The target is an HTH crp-type domain-containing protein.

Target sequence: MDTVPRSPNGFLSSLSASDFELIRPHLRMVDLAADSVLIEADEVLKRAYMPHRGVISLVVKLAKGERVQVAMVGRDSLYGAFTPLVQERVMNNAVVLVPGVASTIELEPLRAAAGQSPTLRTTLIRHGLAVYAQIQQTAGCNAAHTVESRLARYLLHTRDLSGSDKIVLTQEAMAQMIGARRNSVSLVAHTLQQANFIHYSRGHIEITNVDGLIRTACECYATVKSQYARLLHCQEIRG

Starting binder: MSKEEKLIKLESKFEKLLKKWDKNPDDDELVKKVEKFANVLIKYEFKVEYGIDDDNIEDAVDAYLDEYDDDD

This is the structural model for those sequences.
Amino acid sequence: MDTVPRSPNGFLSSLSASDFELIRPHLRMVDLAADSVLIEADEVLKRAYMPHRGVISLVVKLAKGERVQVAMVGRDSLYGAFTPLVQERVMNNAVVLVPGVASTIELEPLRAAAGQSPTLRTTLIRHGLAVYAQIQQTAGCNAAHTVESRLARYLLHTRDLSGSDKIVLTQEAMAQMIGARRNSVSLVAHTLQQANFIHYSRGHIEITNVDGLIRTACECYATVKSQYARLLHCQEIRG
Amino acid sequence: MSKEEKLIKLESKFEKLLKKWDKNPDDDELVKKVEKFANVLIKYEFKVEYGIDDDNIEDAVDAYLDEYDDDD
């Protein structure tokens, strides 16, 4: 195989050489372990996360214990884009949905780099706005669309962030993804499997018919993808 | 062996592991092995291409390259 596609992080790969060099000495690599909690709501974020593989889920925890994903961040972007611009407590839990690996950078070096570079500041703002757009769409989607169409949307989004039709994803993670009980997720996943759109095994999902999932998904899958392309000027990451 | 040559050999070994997984999709231990290998491969790729550091990556890479395998 003369080239194996890699999924470098879209935020990092979009930086000019000079902007990248401002942060490169401060980057560290960390594992994203399944179900690990990166930060809880009302805490002060100390570092930003730029996934190379895996997916971070932004989760709202409601008073009766319901956990609802409101956004996913993967190789397309970063978690913590606004932190160097405005020091604030985070408003969500951030949990690893799909295991992988990320670069991290501590707040202070990132803030210093953003202070030196208007282009880096603008890039951070665009990534923050993209996640905001995803959250807005998700609010409408969760109020208006079926569990089945939302599960299809989220599986497709996870596929895009993973770069693979084979995704390490538990039924517990899918339940959080759509804010439904595990038994309800099992029924919908079974329906998609009977249609031969997915093959579900213990701890992972294979998407076997992407076009079938796209037809099942609500329009929000395409809407968010389009908003990201516009805001981030997304390019295929050279592998 | 150069860093780029090590990366190519790691990629080849990873592809063999993925083919094993295709044949045994419900093997939980194989899934864990695939996950750990993928993390090592990504970390090494970033070290080679961008100089992003990970204290233990060289040892892990050498361990994966030392597994019994045919010379390709």
């Amino acid at each position: 195989m003369d080239t194996v596609p890699r999924s470098p992080n879209g935020f990092l790969s979009s930086l000019s050489a000079s902007d990248f060099e401002l942060i490169r000495p401060h980057l560290r690599m960390v594992d994203l372990a399944a179900d690990s909690v990166l930060i809880e709501a009302d805490e002060v974020l100390k570092r930003a996360y730029m996934p190379h593989r895996g997916v971070i889920s932004l989760v709202v925890k409601l008073a009766k214990g319901e956990r609802v994903q409101v956004a996913m961040v993967g190789r397309d972007s970063l978690y913590g884009a606004f932190t160097p611009l405005v020091q604030e407590r985070v408003m969500n839990n951030a949990v690893v949905l799909v295991p992988g690996v990320a670069s991290t950078i501590e707040l202070e070096p990132l803030r210093a780099a953003a202070g030196q570079s208007p282009t880096l500041r603008t890039t951070l703002i665009r990534h923050g706005l993209a996640v905001y757009a995803q959250i807005q769409q998700t609010a409408g989607c969760n109020a208006a669309h079926t569990v089945e169409s939302r599960l299809a949307r989220y599986l497709l989004h996870t596929r895009d962030l993973s770069g693979s039709d084979k995704i390490v994803l538990t039924q517990e993670a899918m339940a959080q993804m759509i804010g439904a009980r595990r038994n309800s997720v099992s029924l919908v996943a079974h329906t998609l499997q009977q249609a031969n759109f997915i093959h579900y095994s213990r701890g992972h999902i294979e998407i076997t018919n992407v076009d079938g999932l796209i037809r099942t998904a609500c329009e929000c899958y395409a809407t968010v993808k389009s908003q990201y392309a516009r805001l981030l000027h997304c390019q295929e990451i050279r592998g | 062996m150069s860093k780029e040559e090590k990366l190519i050999k790691l990629e080849s070994k990873f592809e063999k592991l993925l083919k094993k997984w295709d044949k045994n999709p419900d093997d939980d231990e194989l899934v864990k092995k695939v996950e750990k290998f993928a993390n090592v491969l990504i970390k090494y790729e970033f070290k080679v291409e961008y100089g992003i550091d990970d204290d233990n990556i060289e040892d892990a890479v050498d361990a994966y390259l030392d597994e019994y395998d045919d010379d390709d």

All structures and binding changes here are computed by a model that predicts each variant's interface; none is measured.

## Mutant 1: D26E

The binder's loop residue D26 hydrogen-bonds to target S201. With D26E, is predicted binding tighter, looser or the same?

About the same. E26 keeps that bond and also reaches target H199, to no clear benefit. The starting binder remains the parent, the best design so far.

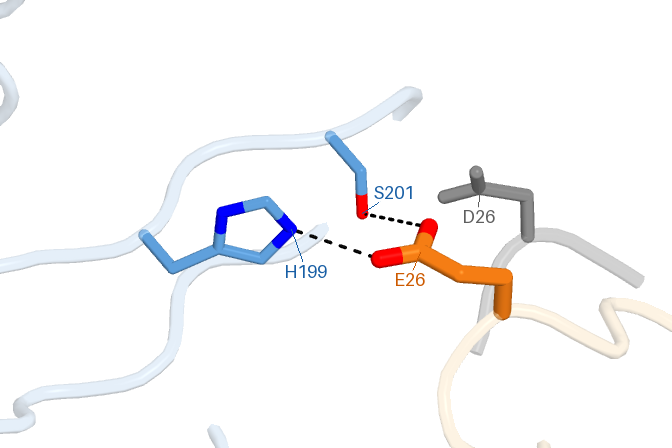
D26E beside target H199 and S201, with the old side chain gray, the new one orange and target residues blue. These views use one predicted model apiece and draw its polar contacts as dashes; only those that persist from model to model count as bonds in the text.

## Mutant 2: I42T

I42, in binder helix 2, rests against target H52, R53 and V101. Which way does predicted affinity move with I42T?

Upward, and this mutant becomes the parent. T42 touches the same three residues, so the contacts alone do not explain the gain. A smaller, more polar side chain may be more comfortable beside histidine and arginine.

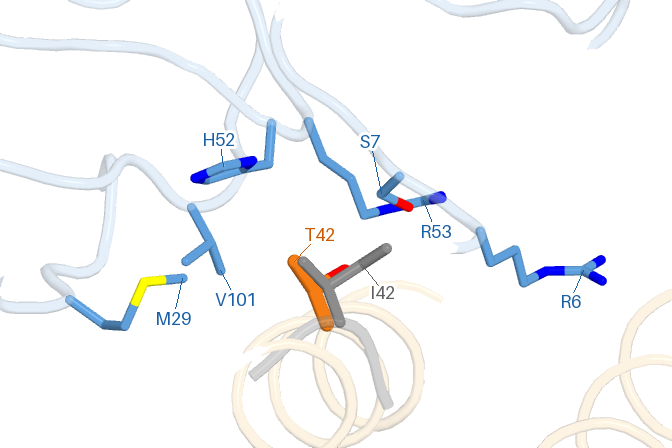
I42T with target residues including H52, R53 and V101.

## Mutant 3: D53Q

The binder's loop residue D53 has no lasting contact with the target. Does D53Q weaken predicted binding?

No, it is essentially unchanged. Q53 finds no regular partner either, and the parent stays.

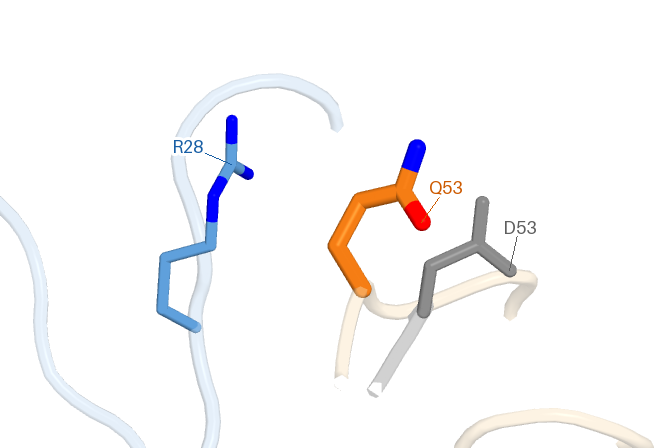
D53Q near target R28.

## Mutant 4: E35Q

In the parent, E35 of helix 2 lies against target P99. What is the prediction for E35Q: tighter, looser or the same?

Much the same, so the change is dropped. Q35 also meets P99, a contact that probably needs no charge.

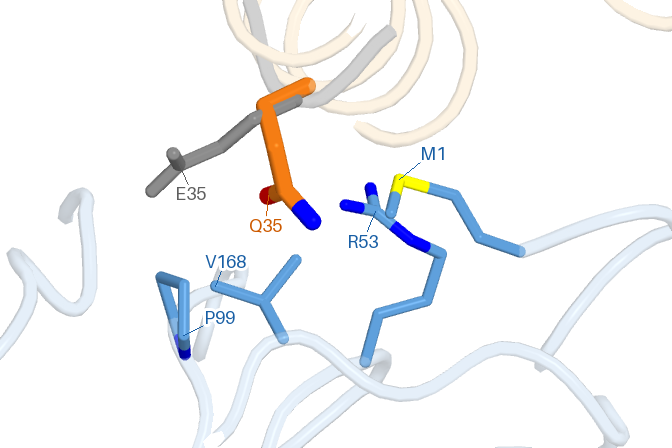
E35Q with target M1, R53, P99 and V168.

## Mutant 5: D22P, E35D and Y50F

Binder D22, in helix 1, forms a salt bridge with target K166. In helix 2, E35 touches target P99 and Y50 touches target F20. Where does predicted affinity go with D22P, E35D and Y50F together?

Downward, and the parent is kept. P22 loses the salt bridge, while D35 gains one with target R53. F50 stays against F20 and makes a backbone hydrogen bond with target R24. The lost bridge, or proline's tendency to disturb a helix, could be responsible, but no change can be singled out.

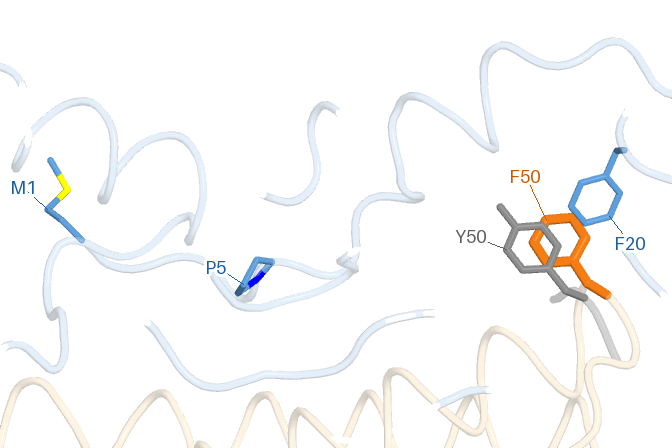
Y50F with target M1, P5 and F20.

## Mutant 6: E45F, F46Y and D53Q

In binder helix 2, E45 hydrogen-bonds to the backbone of target S7, and F46 sits against target S7, M29 and H52. Binder D53 has no regular partner. Do E45F, F46Y and D53Q make a weaker predicted binder?

No, a stronger one, and all three enter the parent. F45 leans on target R6. Y46 keeps the old contacts, adds target P8 and hydrogen-bonds to the backbone of target P5 and S7. Q53 lies along target R28 and pairs backbone to backbone with M29, while binder G51 gains a backbone hydrogen bond with target R24.

Tyrosine plausibly suits this site because it retains the ring and adds a hydroxyl that can bond to the target's N-terminal loop. Still, the credit belongs to the set, since only D53Q has been tried alone, without effect.

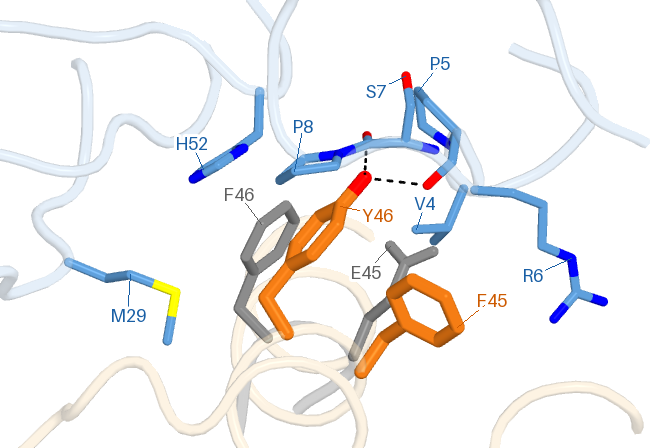
F46Y and E45F with target residues V4 to P8, M29 and H52.

## Mutant 7: D54A

The binder's loop residue D54 only grazes target M29. Does D54A leave modelled binding tighter, looser or the same?

Far tighter, and this mutant is the new parent. A54 settles against M29. Binder Q53 gains a hydrogen bond to the backbone of target P25, and binder D55 forms a salt bridge with target R28, although binder F45 leaves target R6. A small nonpolar group probably suits methionine better than a carboxylate, which is costly to bury, and may let the whole loop fit more closely.

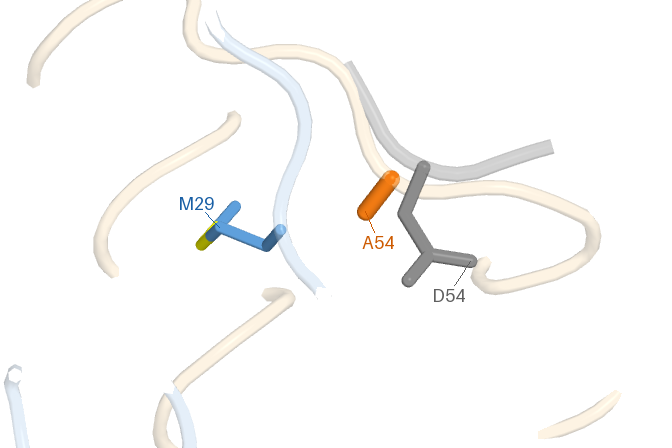
D54A beside target M29.

## Mutant 8: L41W

L41, in binder helix 2, touches target V4. In which direction does L41W move predicted affinity?

Downward, so leucine stays. W41 still meets V4, binder F14 joins it, and binder F45 returns to target R6. However, binder F45 and Y46 both lose V4, and binder Y50 loses target F20. The bulky indole seems to displace the target's N-terminal loop from its other partners.

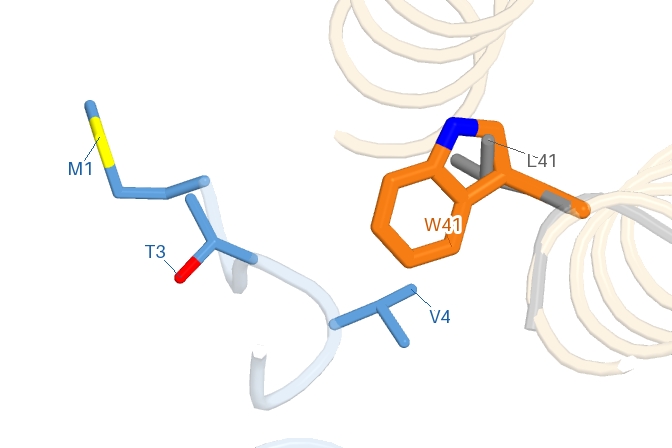
L41W with target M1, T3 and V4.

## Mutant 9: D26E, V31T and E35Q

Binder D26 now hydrogen-bonds to target H199 and S201. In helix 2, V31 brushes target V168, while E35 touches V168 and forms a salt bridge with target R53. Do D26E, V31T and E35Q weaken predicted binding?

No, it holds about level, and the parent stands. E26 keeps the H199 bond and rests against S201, T31 meets target H204, and Q35 gives up the salt bridge for faint contacts. Binder W21 also reaches target M1, and binder D28 hydrogen-bonds to H204. These gains and losses may cancel, or may each count for little.

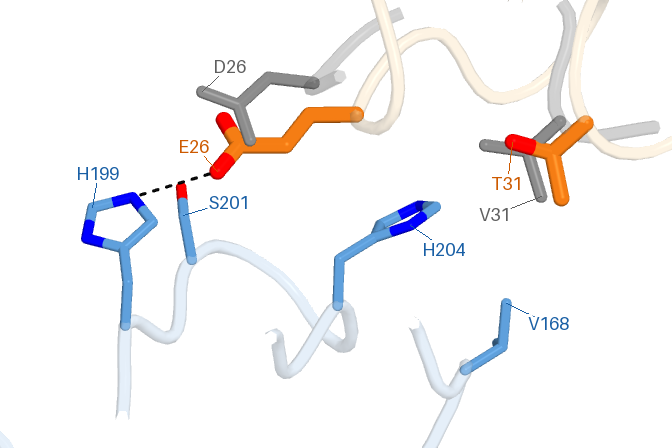
D26E and V31T with target V168, H199, S201 and H204.

## Mutant 10: D26E

The parent's D26 still bonds to target H199 and S201. With D26E alone, is binding expected to be tighter, looser or the same?

About the same, and D26 is retained. E26 loses both bonds and only skims target S201 and R202, which suggests that those bonds contribute little.

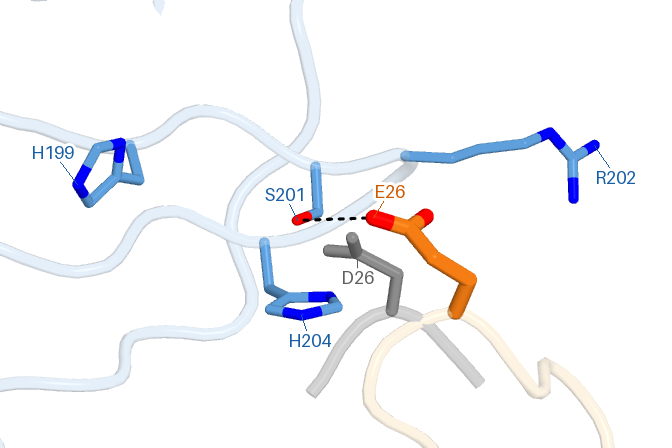
D26E with target H199, S201, R202 and H204.

## Mutant 11: V31T

Binder V31 makes slight contact with target V168. Which way does computed affinity go with V31T alone?

Nowhere; it stays put, as does the parent. The similarly shaped T31 touches V168 just as lightly, and its hydroxyl finds no bonding partner on the target.

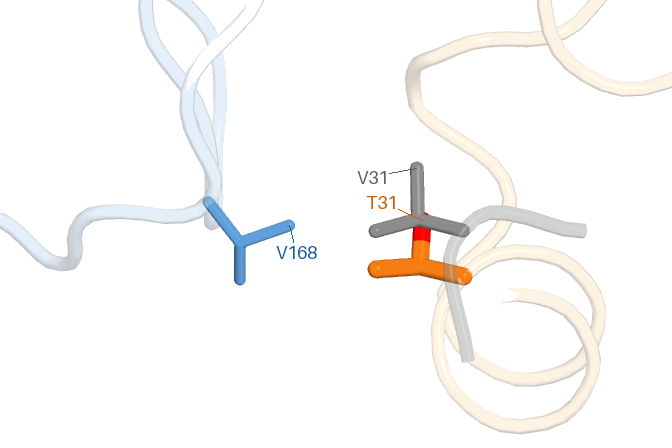
V31T near target V168.

## Mutant 12: A63E

A63, in binder helix 3, makes no consistent target contact. Is the A63E mutant a weaker predicted binder?

No, it is comparable, and the parent is unchanged. E63 also stays clear of the target, probably too distant for its charge to matter.

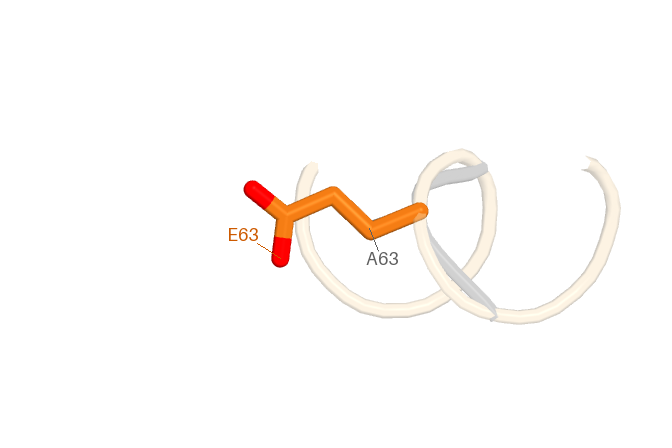
A63E, with no target residue close enough to draw.

## Mutant 13: I52V

The binder's loop residue I52 nestles among target F20, L27 and M29. Is predicted binding tighter, looser or the same with I52V?

Looser, so isoleucine stays. V52 keeps L27 and M29 but no longer reaches F20. Binder F45 picks up target R6, but binder Y46 loses target V4, and binder Y50 and Q53 lose their hydrogen bonds to the backbone of target R6 and P25, respectively. One carbon fewer likely leaves this hydrophobic patch underfilled and unsettles its neighbors.

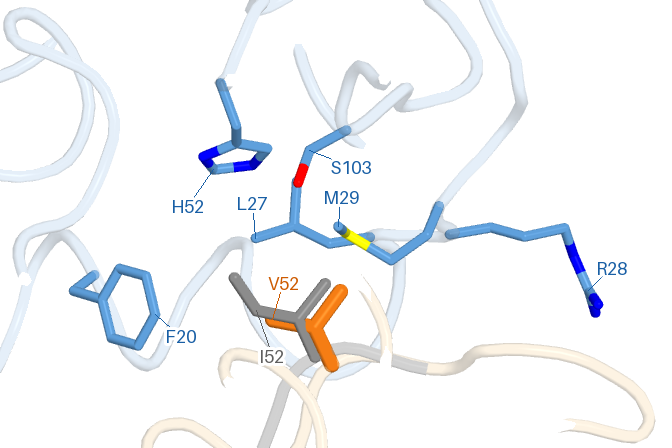
I52V with target residues including F20, L27 and M29.

## Mutant 14: A38G

A38, in binder helix 2, lies against target R53. Where does A38G take predicted affinity?

It hardly moves, and the change is not kept. G38 has only a faint contact with R53, while binder E35 picks up target P99. The methyl group appears dispensable.

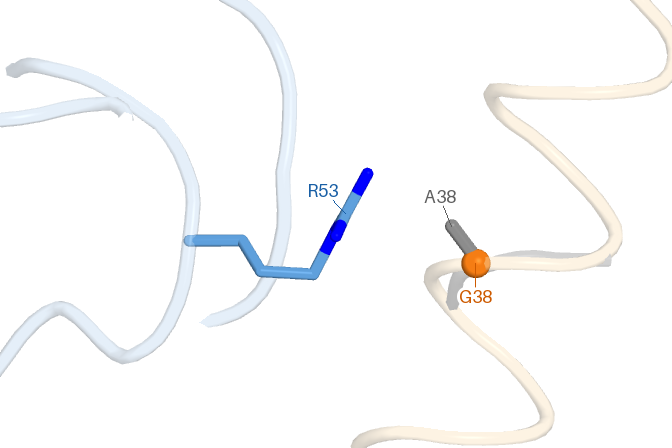
A38G beside target R53.

## Mutant 15: P25D

The binder's loop residue P25 makes a backbone hydrogen bond with target H204. Does P25D weaken modelled binding?

No, it is about unchanged, and the parent remains. D25 rests against H204 without that bond, and binder Q53 loses its bond to the backbone of the target's own P25. Neither bond seems essential.

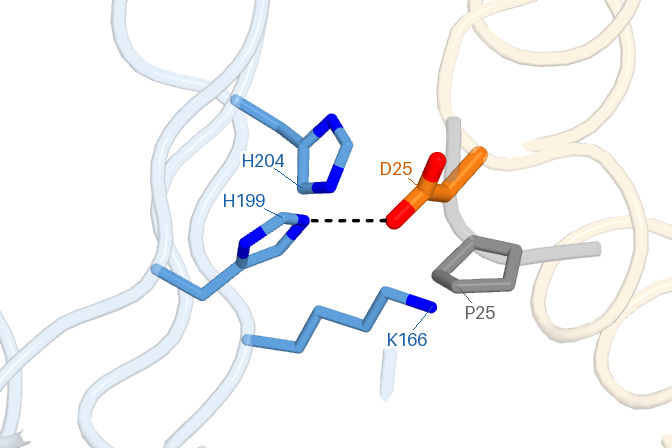
P25D with target K166, H199 and H204.

## Mutant 16: P25A

Binder P25 again starts with its backbone bond to target H204. What is the predicted verdict on P25A: tighter, looser or the same?

About the same, so proline stays. A25 scarcely reaches H204. With proline, aspartate and alanine faring alike, this position appears tolerant.

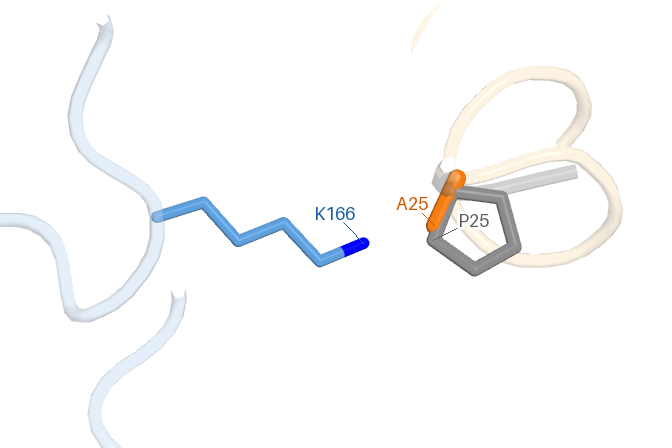
P25A near target K166.

## What the target wants

The best design is mutant 7, which carries I42T, E45F, F46Y, D53Q and D54A. It has a confidently modelled interface and is predicted to bind far better than the starting binder.

Final binder: MSKEEKLIKLESKFEKLLKKWDKNPDDDELVKKVEKFANVLTKYFYKVEYGIQADNIEDAVDAYLDEYDDDD

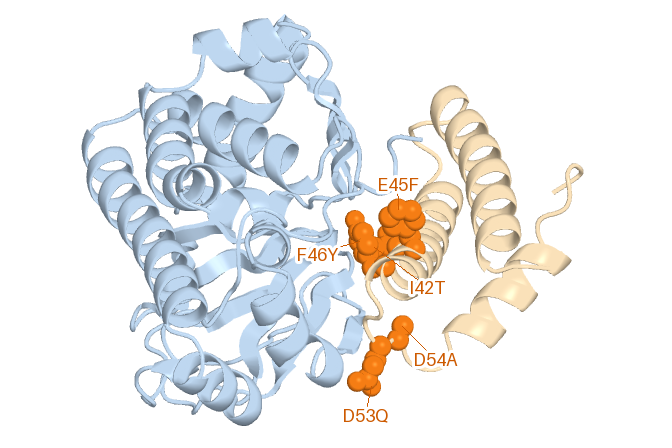
The final complex, with the target pale blue, the binder pale orange and the changed side chains as orange spheres.

The predictions favor an interface carried by binder helix 2 and the loop after it. Against target F20, L27 and M29, they prefer isoleucine to valine at binder position 52 and, most strongly, alanine to aspartate at 54. Beside target R53 and V101, they prefer threonine to isoleucine at 42. The target's N-terminal loop is met by binder L41, F45, Y46 and Y50, with the tyrosines supplying both rings and hydrogen bonds; F45 and Y46 are supported only as a set with Q53.

Salt bridges link binder D22, E35, K43 and D55 to target K166, R53, D31 and R28, respectively, though none is shown individually to be necessary. Binder positions 25, 26, 31, 38 and 63 tolerate the changes tried, as does 35 with glutamine. The predictions argue against tryptophan at 41, shortening 52, restoring the acid at 54, and combining D22P, E35D and Y50F.